# Nanobody variants against an SOS-response transcriptional repressor

Target, an SOS-response transcriptional repressor (possibly a single domain): MTESIVARNTKRIIDEKCYNKGAIGRKAGYDIKKFSNMLHGRKIITDIDVFNIANALEVEPNELFKE

Starting nanobody binder, numbered sequentially rather than by an antibody scheme: QVQLVESGGGPVEAGGSLRLSCAASGRTDSISFMAWFRQAPGKEREFLSVLLLRVPFTSIADSVKGRFTMSRDPAKITVYLQMNGLKPEDTAVYYCAAKRSLNVDYYSSPEDYDDWGQGTQVTVSS

Here is the predicted structure of the unmutated complex.
Amino acid sequence: MTESIVARNTKRIIDEKCYNKGAIGRKAGYDIKKFSNMLHGRKIITDIDVFNIANALEVEPNELFKE
Amino acid sequence: QVQLVESGGGPVEAGGSLRLSCAASGRTDSISFMAWFRQAPGKEREFLSVLLLRVPFTSIADSVKGRFTMSRDPAKITVYLQMNGLKPEDTAVYYCAAKRSLNVDYYSSPEDYDDWGQGTQVTVSS
């Protein structure tokens, strides 16, 4: 199964900018369990989730769809 | 559910421009993506562009990047395809499509879309 492109880019940006995963999840409005499940493919990522995650990472939504 | 009506097609000379419109009606509150595809005679339906209605995300296929631009009306569920520098190989039926699924990871194949317009013909003469 192919990993979610949004989840992959979210993890990449967190790593590149040395962010704390828990802090980003909370900033996006999620508890740590829900955010972890989104990043590991156990919950689907919706358009509203893209908005929340992009805002928390301080990137434009298109950055979450890069190949 | 969702009804999609394309307009703005027609004949155009090579090098010219056209602006296609797609108006959505019906149960539009469930739409996540709206997209443009085209189908040239004897070919499969080709993905051109997509945007999300609720998030500022837009993607353009490499084959038309720099010439085509997708946009939307901020006040209603209408999307546009601005086509510049048209070539005879752009001759095709252009389709508007809408996806109602919440999952954002799939948008570039015709199978990803739930609703389709009837299409509008674009014919580019040399």

All structures and outcomes below are computed predictions, and none was tested experimentally.

## 1. R54E/V55I

R54E/V55I was introduced into the binder's CDR2, and the predicted outcome was a large decline in binding. R54 had formed a salt bridge with target D47 and touched I48, while V55 had lain against target D47 and P61. The variant could not be placed reliably. Charge reversal beside D47 may have contributed, but neither change was isolated.

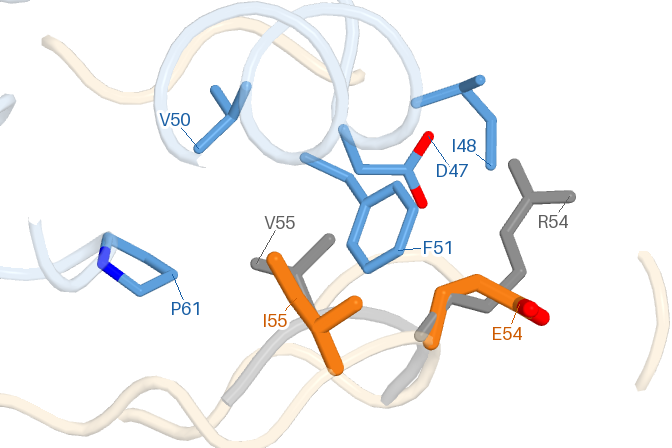
R54E/V55I overlaid on the earlier pose near target D47, I48 and P61, with old side chains gray, new ones orange and target residues blue. Only one of the repeated predictions is pictured each time, with dashes for its possible hydrogen bonds; the description keeps to bonds found in a majority of the models.

## 2. R54H/F57H/V104Y

With R54H/F57H/V104Y, predicted affinity fell sharply. In CDR2, F57 had rested against target N62 and F65. In CDR3, V104 had shared a backbone hydrogen bond with target I45 and touched T46, D47, V50 and F65. No dependable complex emerged. Tyrosine may have crowded this enclosed site, although the histidines also reduced charge and hydrophobicity.

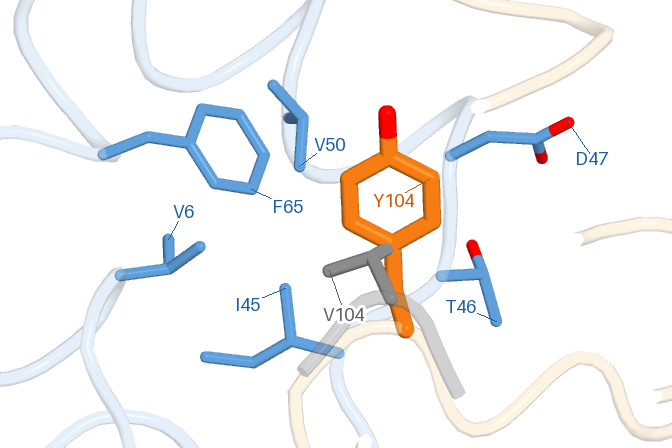
V104Y with target I45, T46, D47, V50 and F65.

## 3. L52H/V104A/D105W

Carrying L52H/V104A/D105W, the binder was predicted to be weaker than the working design, still the starting sequence. L52 in CDR2 had touched target D47, and D105 in CDR3 had hydrogen-bonded to target S4 and the I5 backbone. The new pose was uncertain. Alanine offers less nonpolar surface than valine, and tryptophan cannot accept hydrogen bonds as aspartate does, so either could have mattered.

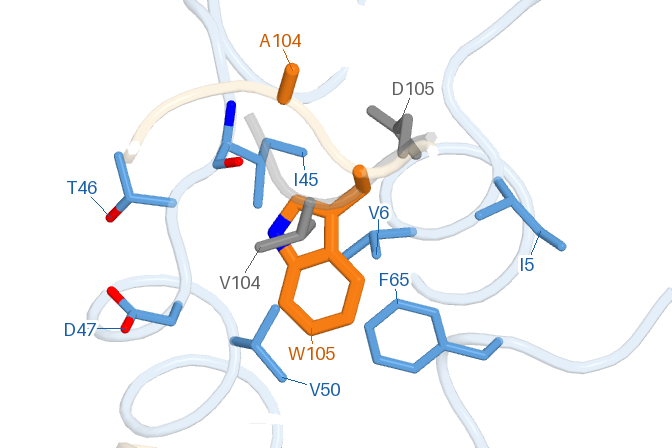
V104A/D105W overlaid on the earlier pose near target I5, I45 and V50.

## 4. D105P/Y107Q

Given D105P/Y107Q in CDR3, the binder was expected to bind much worse. The changes removed the carboxylate that engaged target S4 and I5 and the ring that lay against target F65. Proline also restricts the backbone and might have distorted the loop, but no trustworthy pose was available to show this.

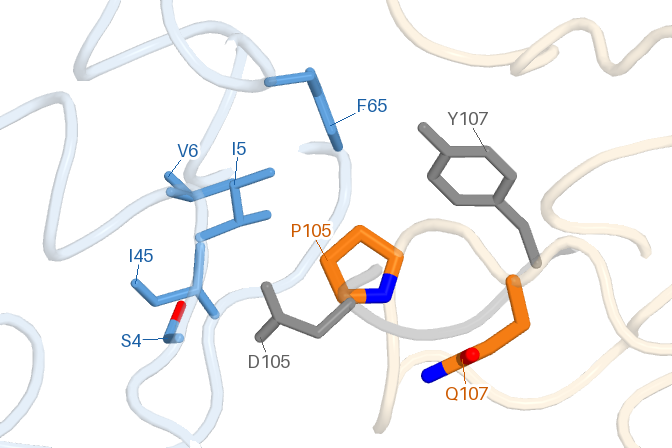
D105P/Y107Q overlaid on the earlier pose near target S4, I5 and F65.

## 5. V55E/P56A/F57L

The CDR2 variant V55E/P56A/F57L was predicted to be strongly detrimental. These residues had covered target D47, P61, N62 and F65, with P56 against P61. Their new contacts could not be determined. Plausible costs included an acid near D47, a looser loop and the loss of an aromatic partner for F65.

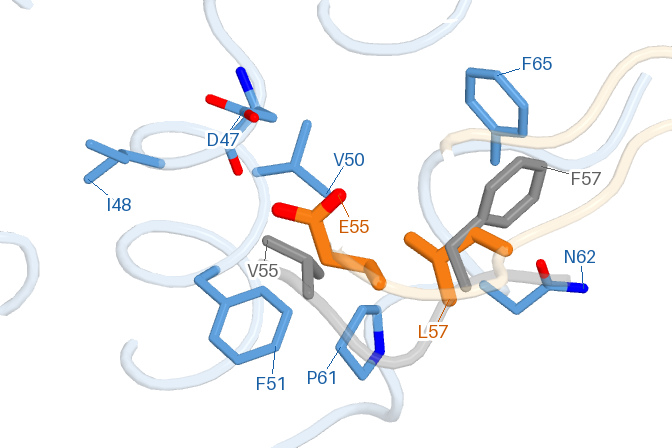
V55E/F57L with target D47, P61, N62 and F65.

## 6. N103D/D105Y/S109N

N103D/D105Y/S109N was introduced into CDR3, and the computed outcome was a steep decline. N103 had only grazed target I44 and I45, and S109 had made no consistent contact. The binding mode became uncertain. Added charge beside the isoleucines, or a bulky ring replacing D105 beside target S4, may have been unfavorable.

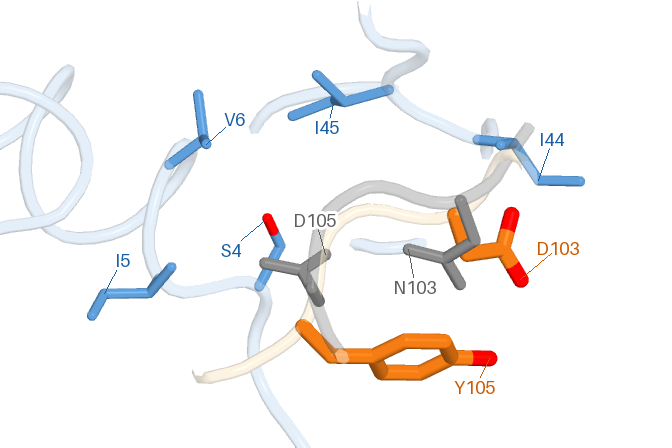
N103D/D105Y with target S4, I5, I44 and I45.

## 7. V55I/D105T

With V55I/D105T, predicted affinity rose, and this variant became the working design. The pose shifted. Whereas V55 had touched target D47 and P61, I55 lay against V50, F51 and F65. T105 gave up the aspartate's hydrogen bonds to target S4 and I5, instead touching T2 and forming a backbone hydrogen bond with R8.

Binder F33 (CDR1) and L52 also reached target F65, and L102 (CDR3) reached D47. The binder-to-target contacts L52–D47, R54–I48 and P56–P61 were lost. Fuller burial of the hydrophobic patch around F65 could explain the gain, which belonged to the pair of changes.

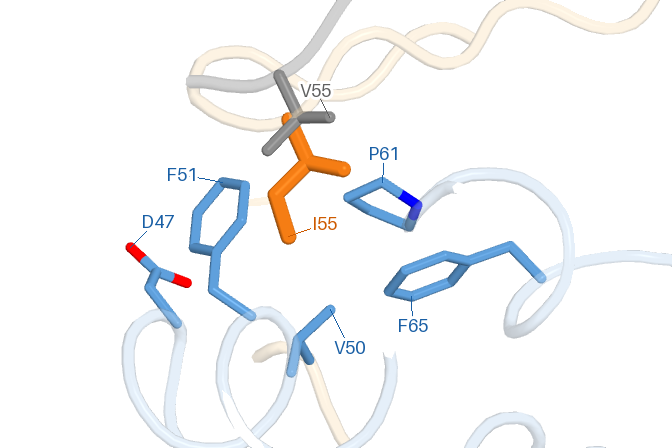
V55I with target V50, F51, P61 and F65, the old binder overlaid on the new pose.

## 8. L52Y

Carrying L52Y, the binder was predicted to be far weaker than the working design. Both leucine and tyrosine touched target F65, so the contacts did not explain the result. The larger, more polar ring may have fitted poorly among the binder residues surrounding F65.

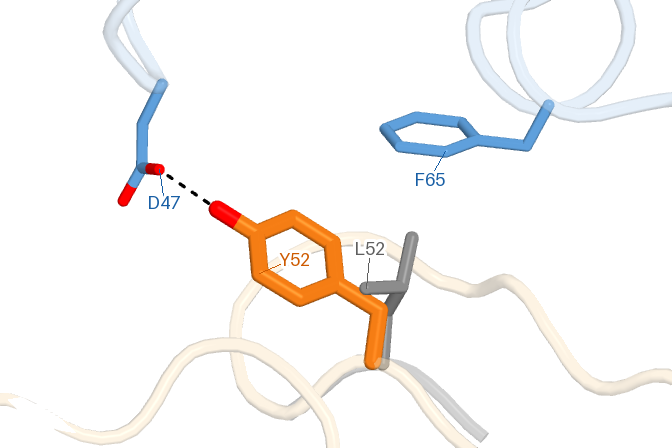
L52Y with target D47 and F65.

## 9. L102E/T105I

Given L102E/T105I, the binder was expected to bind much worse. L102 had lain against target T46, D47 and F65, and T105 against T2. No reliable pose was found. Glutamate would put charge between an acid and an aromatic ring, a likely penalty, although the loss of the threonine hydroxyl was not tested separately.

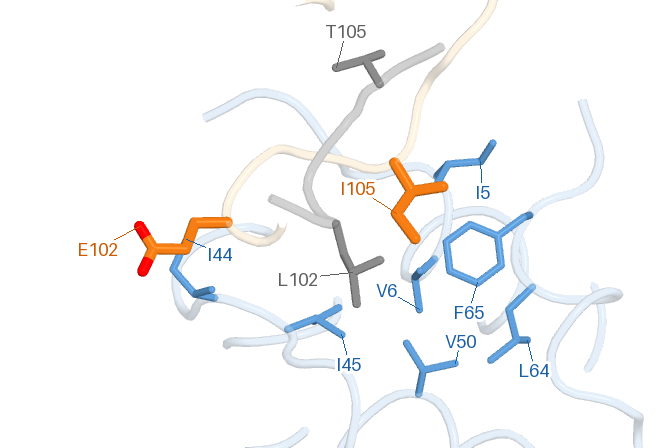
L102E/T105I overlaid on the earlier pose near target I5, I45 and F65.

## 10. R54K/Y107V

The R54K/Y107V variant was predicted to be detrimental. K54 only brushed target D47, losing the salt bridge. V107 retained the tyrosine's contact and backbone hydrogen bond with target E67 but no longer reached I5, suggesting that it was too short. Binder S108 also lost its backbone hydrogen bond to E67. A new contact between binder I55 and target P61 apparently did not compensate.

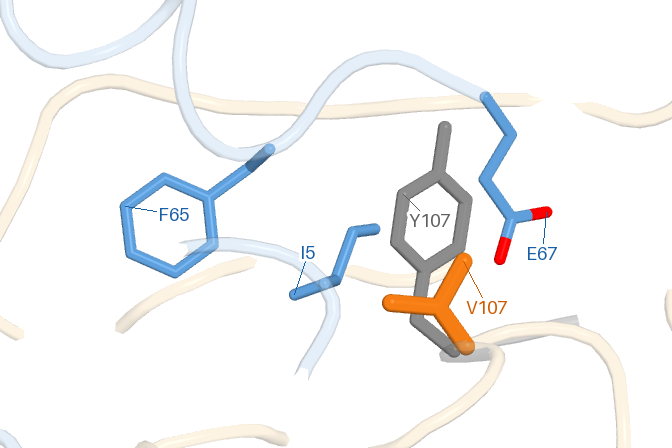
Y107V with target I5, F65 and E67.

## 11. L52I/R54E/K99I

L52I/R54E/K99I was introduced, and the predicted outcome was an improvement, so all three changes were carried forward. I52 kept the contact with target F65. E54 touched target D47 without a salt bridge, and position 99 in CDR3 had no consistent target contact before or after. Binder N103 gained contact with target I45, and Y107 gained a hydrogen bond to the F65 backbone.

The gain may have come from CDR3 settling differently, but no single change could be credited. R54E had also appeared in variant 1, so its effect probably depended on the pose and accompanying changes. The salt bridge was dispensable here.

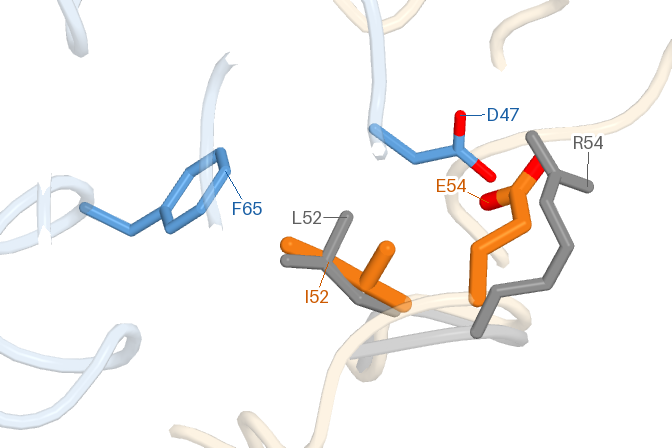
L52I/R54E with target D47 and F65.

## 12. P56V/L102F/Y107F

With P56V/L102F/Y107F, predicted affinity dropped steeply. P56 had rested on target F51, L102 on T46, D47 and F65, and Y107 on I5 and E67. The complex could not be modelled with confidence. Each change was hydrophobic, but together they freed the CDR2 backbone, enlarged position 102 and removed a hydroxyl that may have supplied the bond to the F65 backbone.

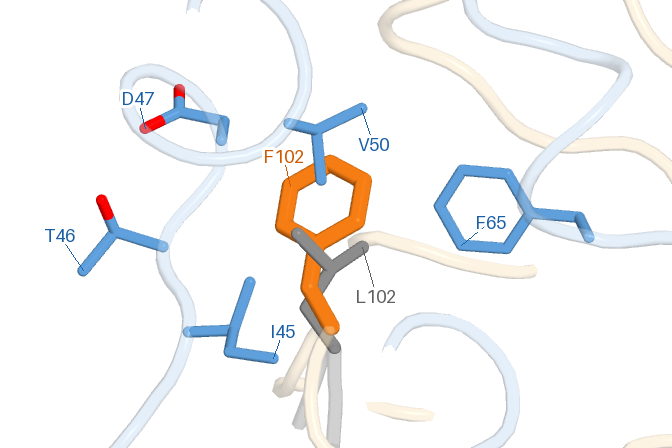
L102F with target T46, D47 and F65.

## 13. L102M/Y107R

Carrying L102M/Y107R, the binder was predicted to be much weaker than the working design, and its placement was uncertain. Arginine might in principle have paired with target E67, but it removed the ring that contacted I5. Methionine replaced the branched leucine beside target F65 with a more flexible chain. Either could have loosened the fit.

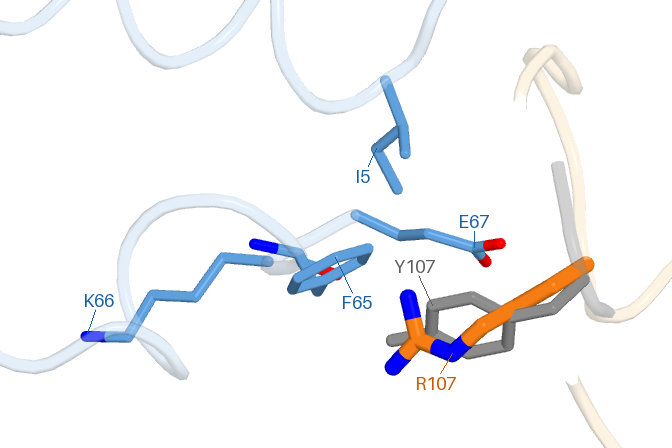
Y107R overlaid on the earlier pose near target I5, F65, K66 and E67.

## 14. I55V

Given the reversion I55V, the binder was expected to bind about as well, and I55 was retained. Valine kept the contacts with target V50 and F65 but lost D47 and F51. The extra carbon thus seemed to matter little at this stage, hinting that D105T or the new pose had contributed more in variant 7.

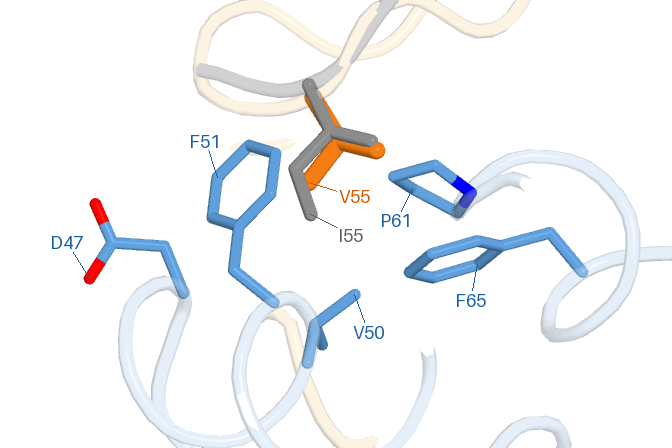
I55V with target D47, V50, F51 and F65.

## 15. D112E

The D112E variant was predicted to be beneficial and became the working design. Neither acid at this CDR3 position contacted the target consistently, although binder V104 gained a contact with target I5. The longer side chain may have adjusted the loop indirectly, but the contacts did not establish a mechanism.

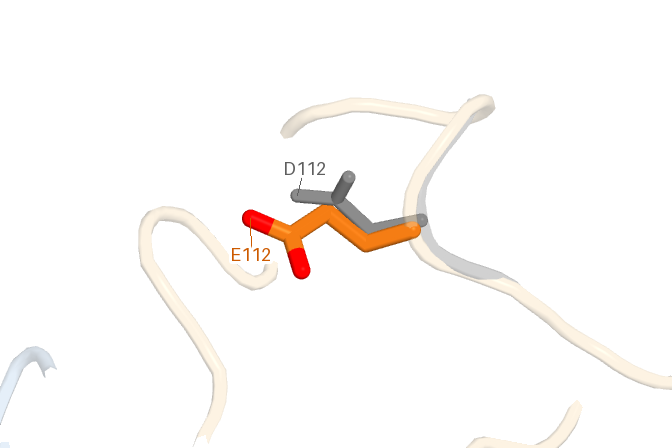
D112E, with no target residue close enough to be drawn.

## 16. N103D

N103D was introduced alone, and the computed outcome was a large decline. N103 had lain against target I44 and I45 and hydrogen-bonded to the I45 backbone. No credible pose remained. Aspartate has nearly the same shape but lacks the amide donor and carries a charge, which probably suited this nonpolar site poorly. The same change may have contributed to variant 6.

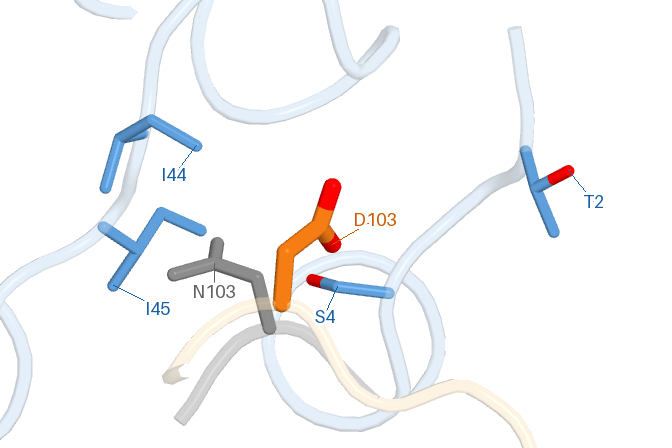
N103D overlaid on the earlier pose near target I44 and I45.

## 17. L102I

With L102I, predicted affinity fell. Isoleucine still touched target T46 and F65 but lost D47, as did binder E54. Because the two side chains are isomers, the result suggested a preference for leucine's shape, which branches farther from the backbone.

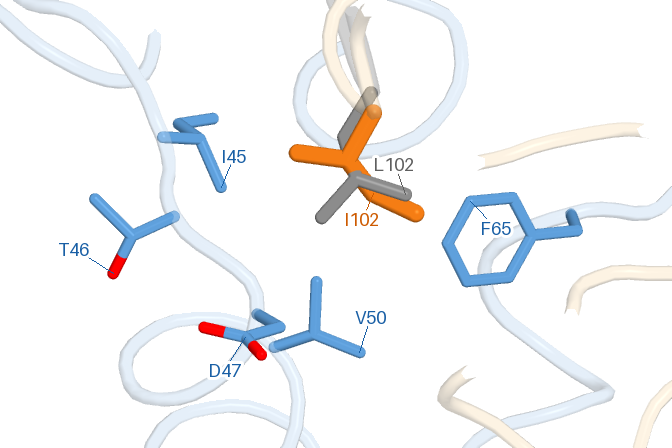
L102I with target T46, D47 and F65.

## 18. L102F/S108L

Carrying L102F/S108L, the binder was predicted to be far weaker than the working design. F102 touched target D47 and F65 but lost T46. In CDR3, L108 merely rested against target E67, whereas S108 had hydrogen-bonded to it through both backbone and side chain. The binder-to-target contacts E54–D47, N103–I45 and V104–I5 also disappeared. The two larger residues may have displaced the loop.

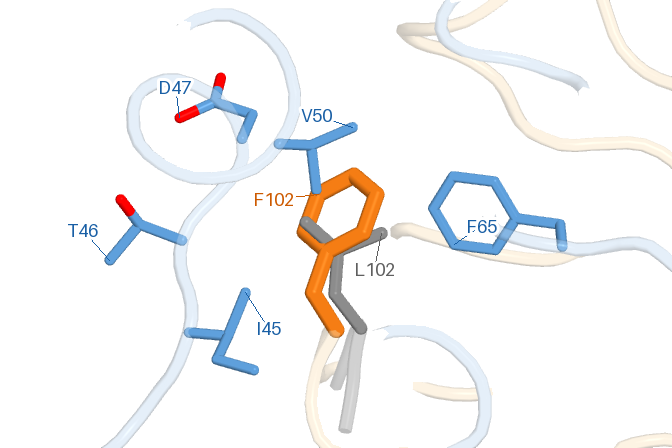
L102F with target T46, D47 and F65.

## Final design and target preferences

The best design was variant 15, which carried L52I/R54E/V55I/K99I/D105T/D112E. It had a confidently modelled interface and was predicted to bind far better than the starting nanobody.

Final sequence: QVQLVESGGGPVEAGGSLRLSCAASGRTDSISFMAWFRQAPGKEREFLSVLILEIPFTSIADSVKGRFTMSRDPAKITVYLQMNGLKPEDTAVYYCAAIRSLNVTYYSSPEEYDDWGQGTQVTVSS

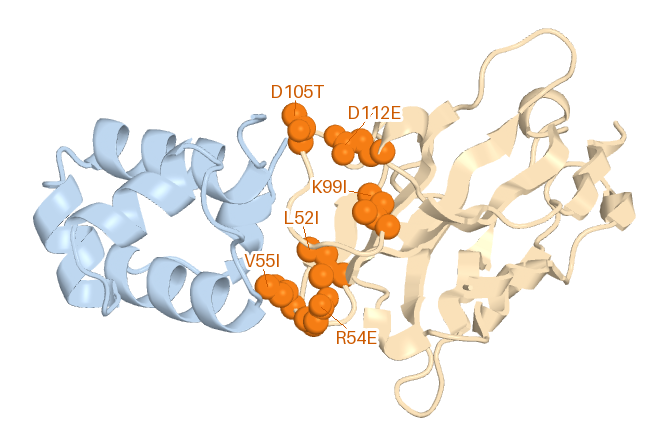
The final complex, with the target pale blue, the binder pale orange and side chains differing from the start as orange spheres.

The predictions favored a close-fitting hydrophobic cluster around target F65, formed by binder F33, I52, I55, F57, L102 and Y107, with P56 against target F51. Position 52 accommodated leucine or isoleucine, position 55 accepted isoleucine or valine, and position 102 did best as leucine. A positive partner for target D47 was not required.

In CDR3, the predictions favored a neutral amide at N103 for the target I45 backbone, and compact V104 and T105 making backbone hydrogen bonds with target I5 and R8. Binder Y106, Y107 and S108 engaged target E67, with the ring of Y107 also reaching I5. Glutamate was preferred to aspartate at binder position 112, away from the target.

The clearest changes to avoid were tyrosine at 52, isoleucine at 102 and aspartate at 103, each unfavorable alone in the models. Replacing binder P56, F57, V104, Y107 or S108 was also disfavored, although only in combination with other changes.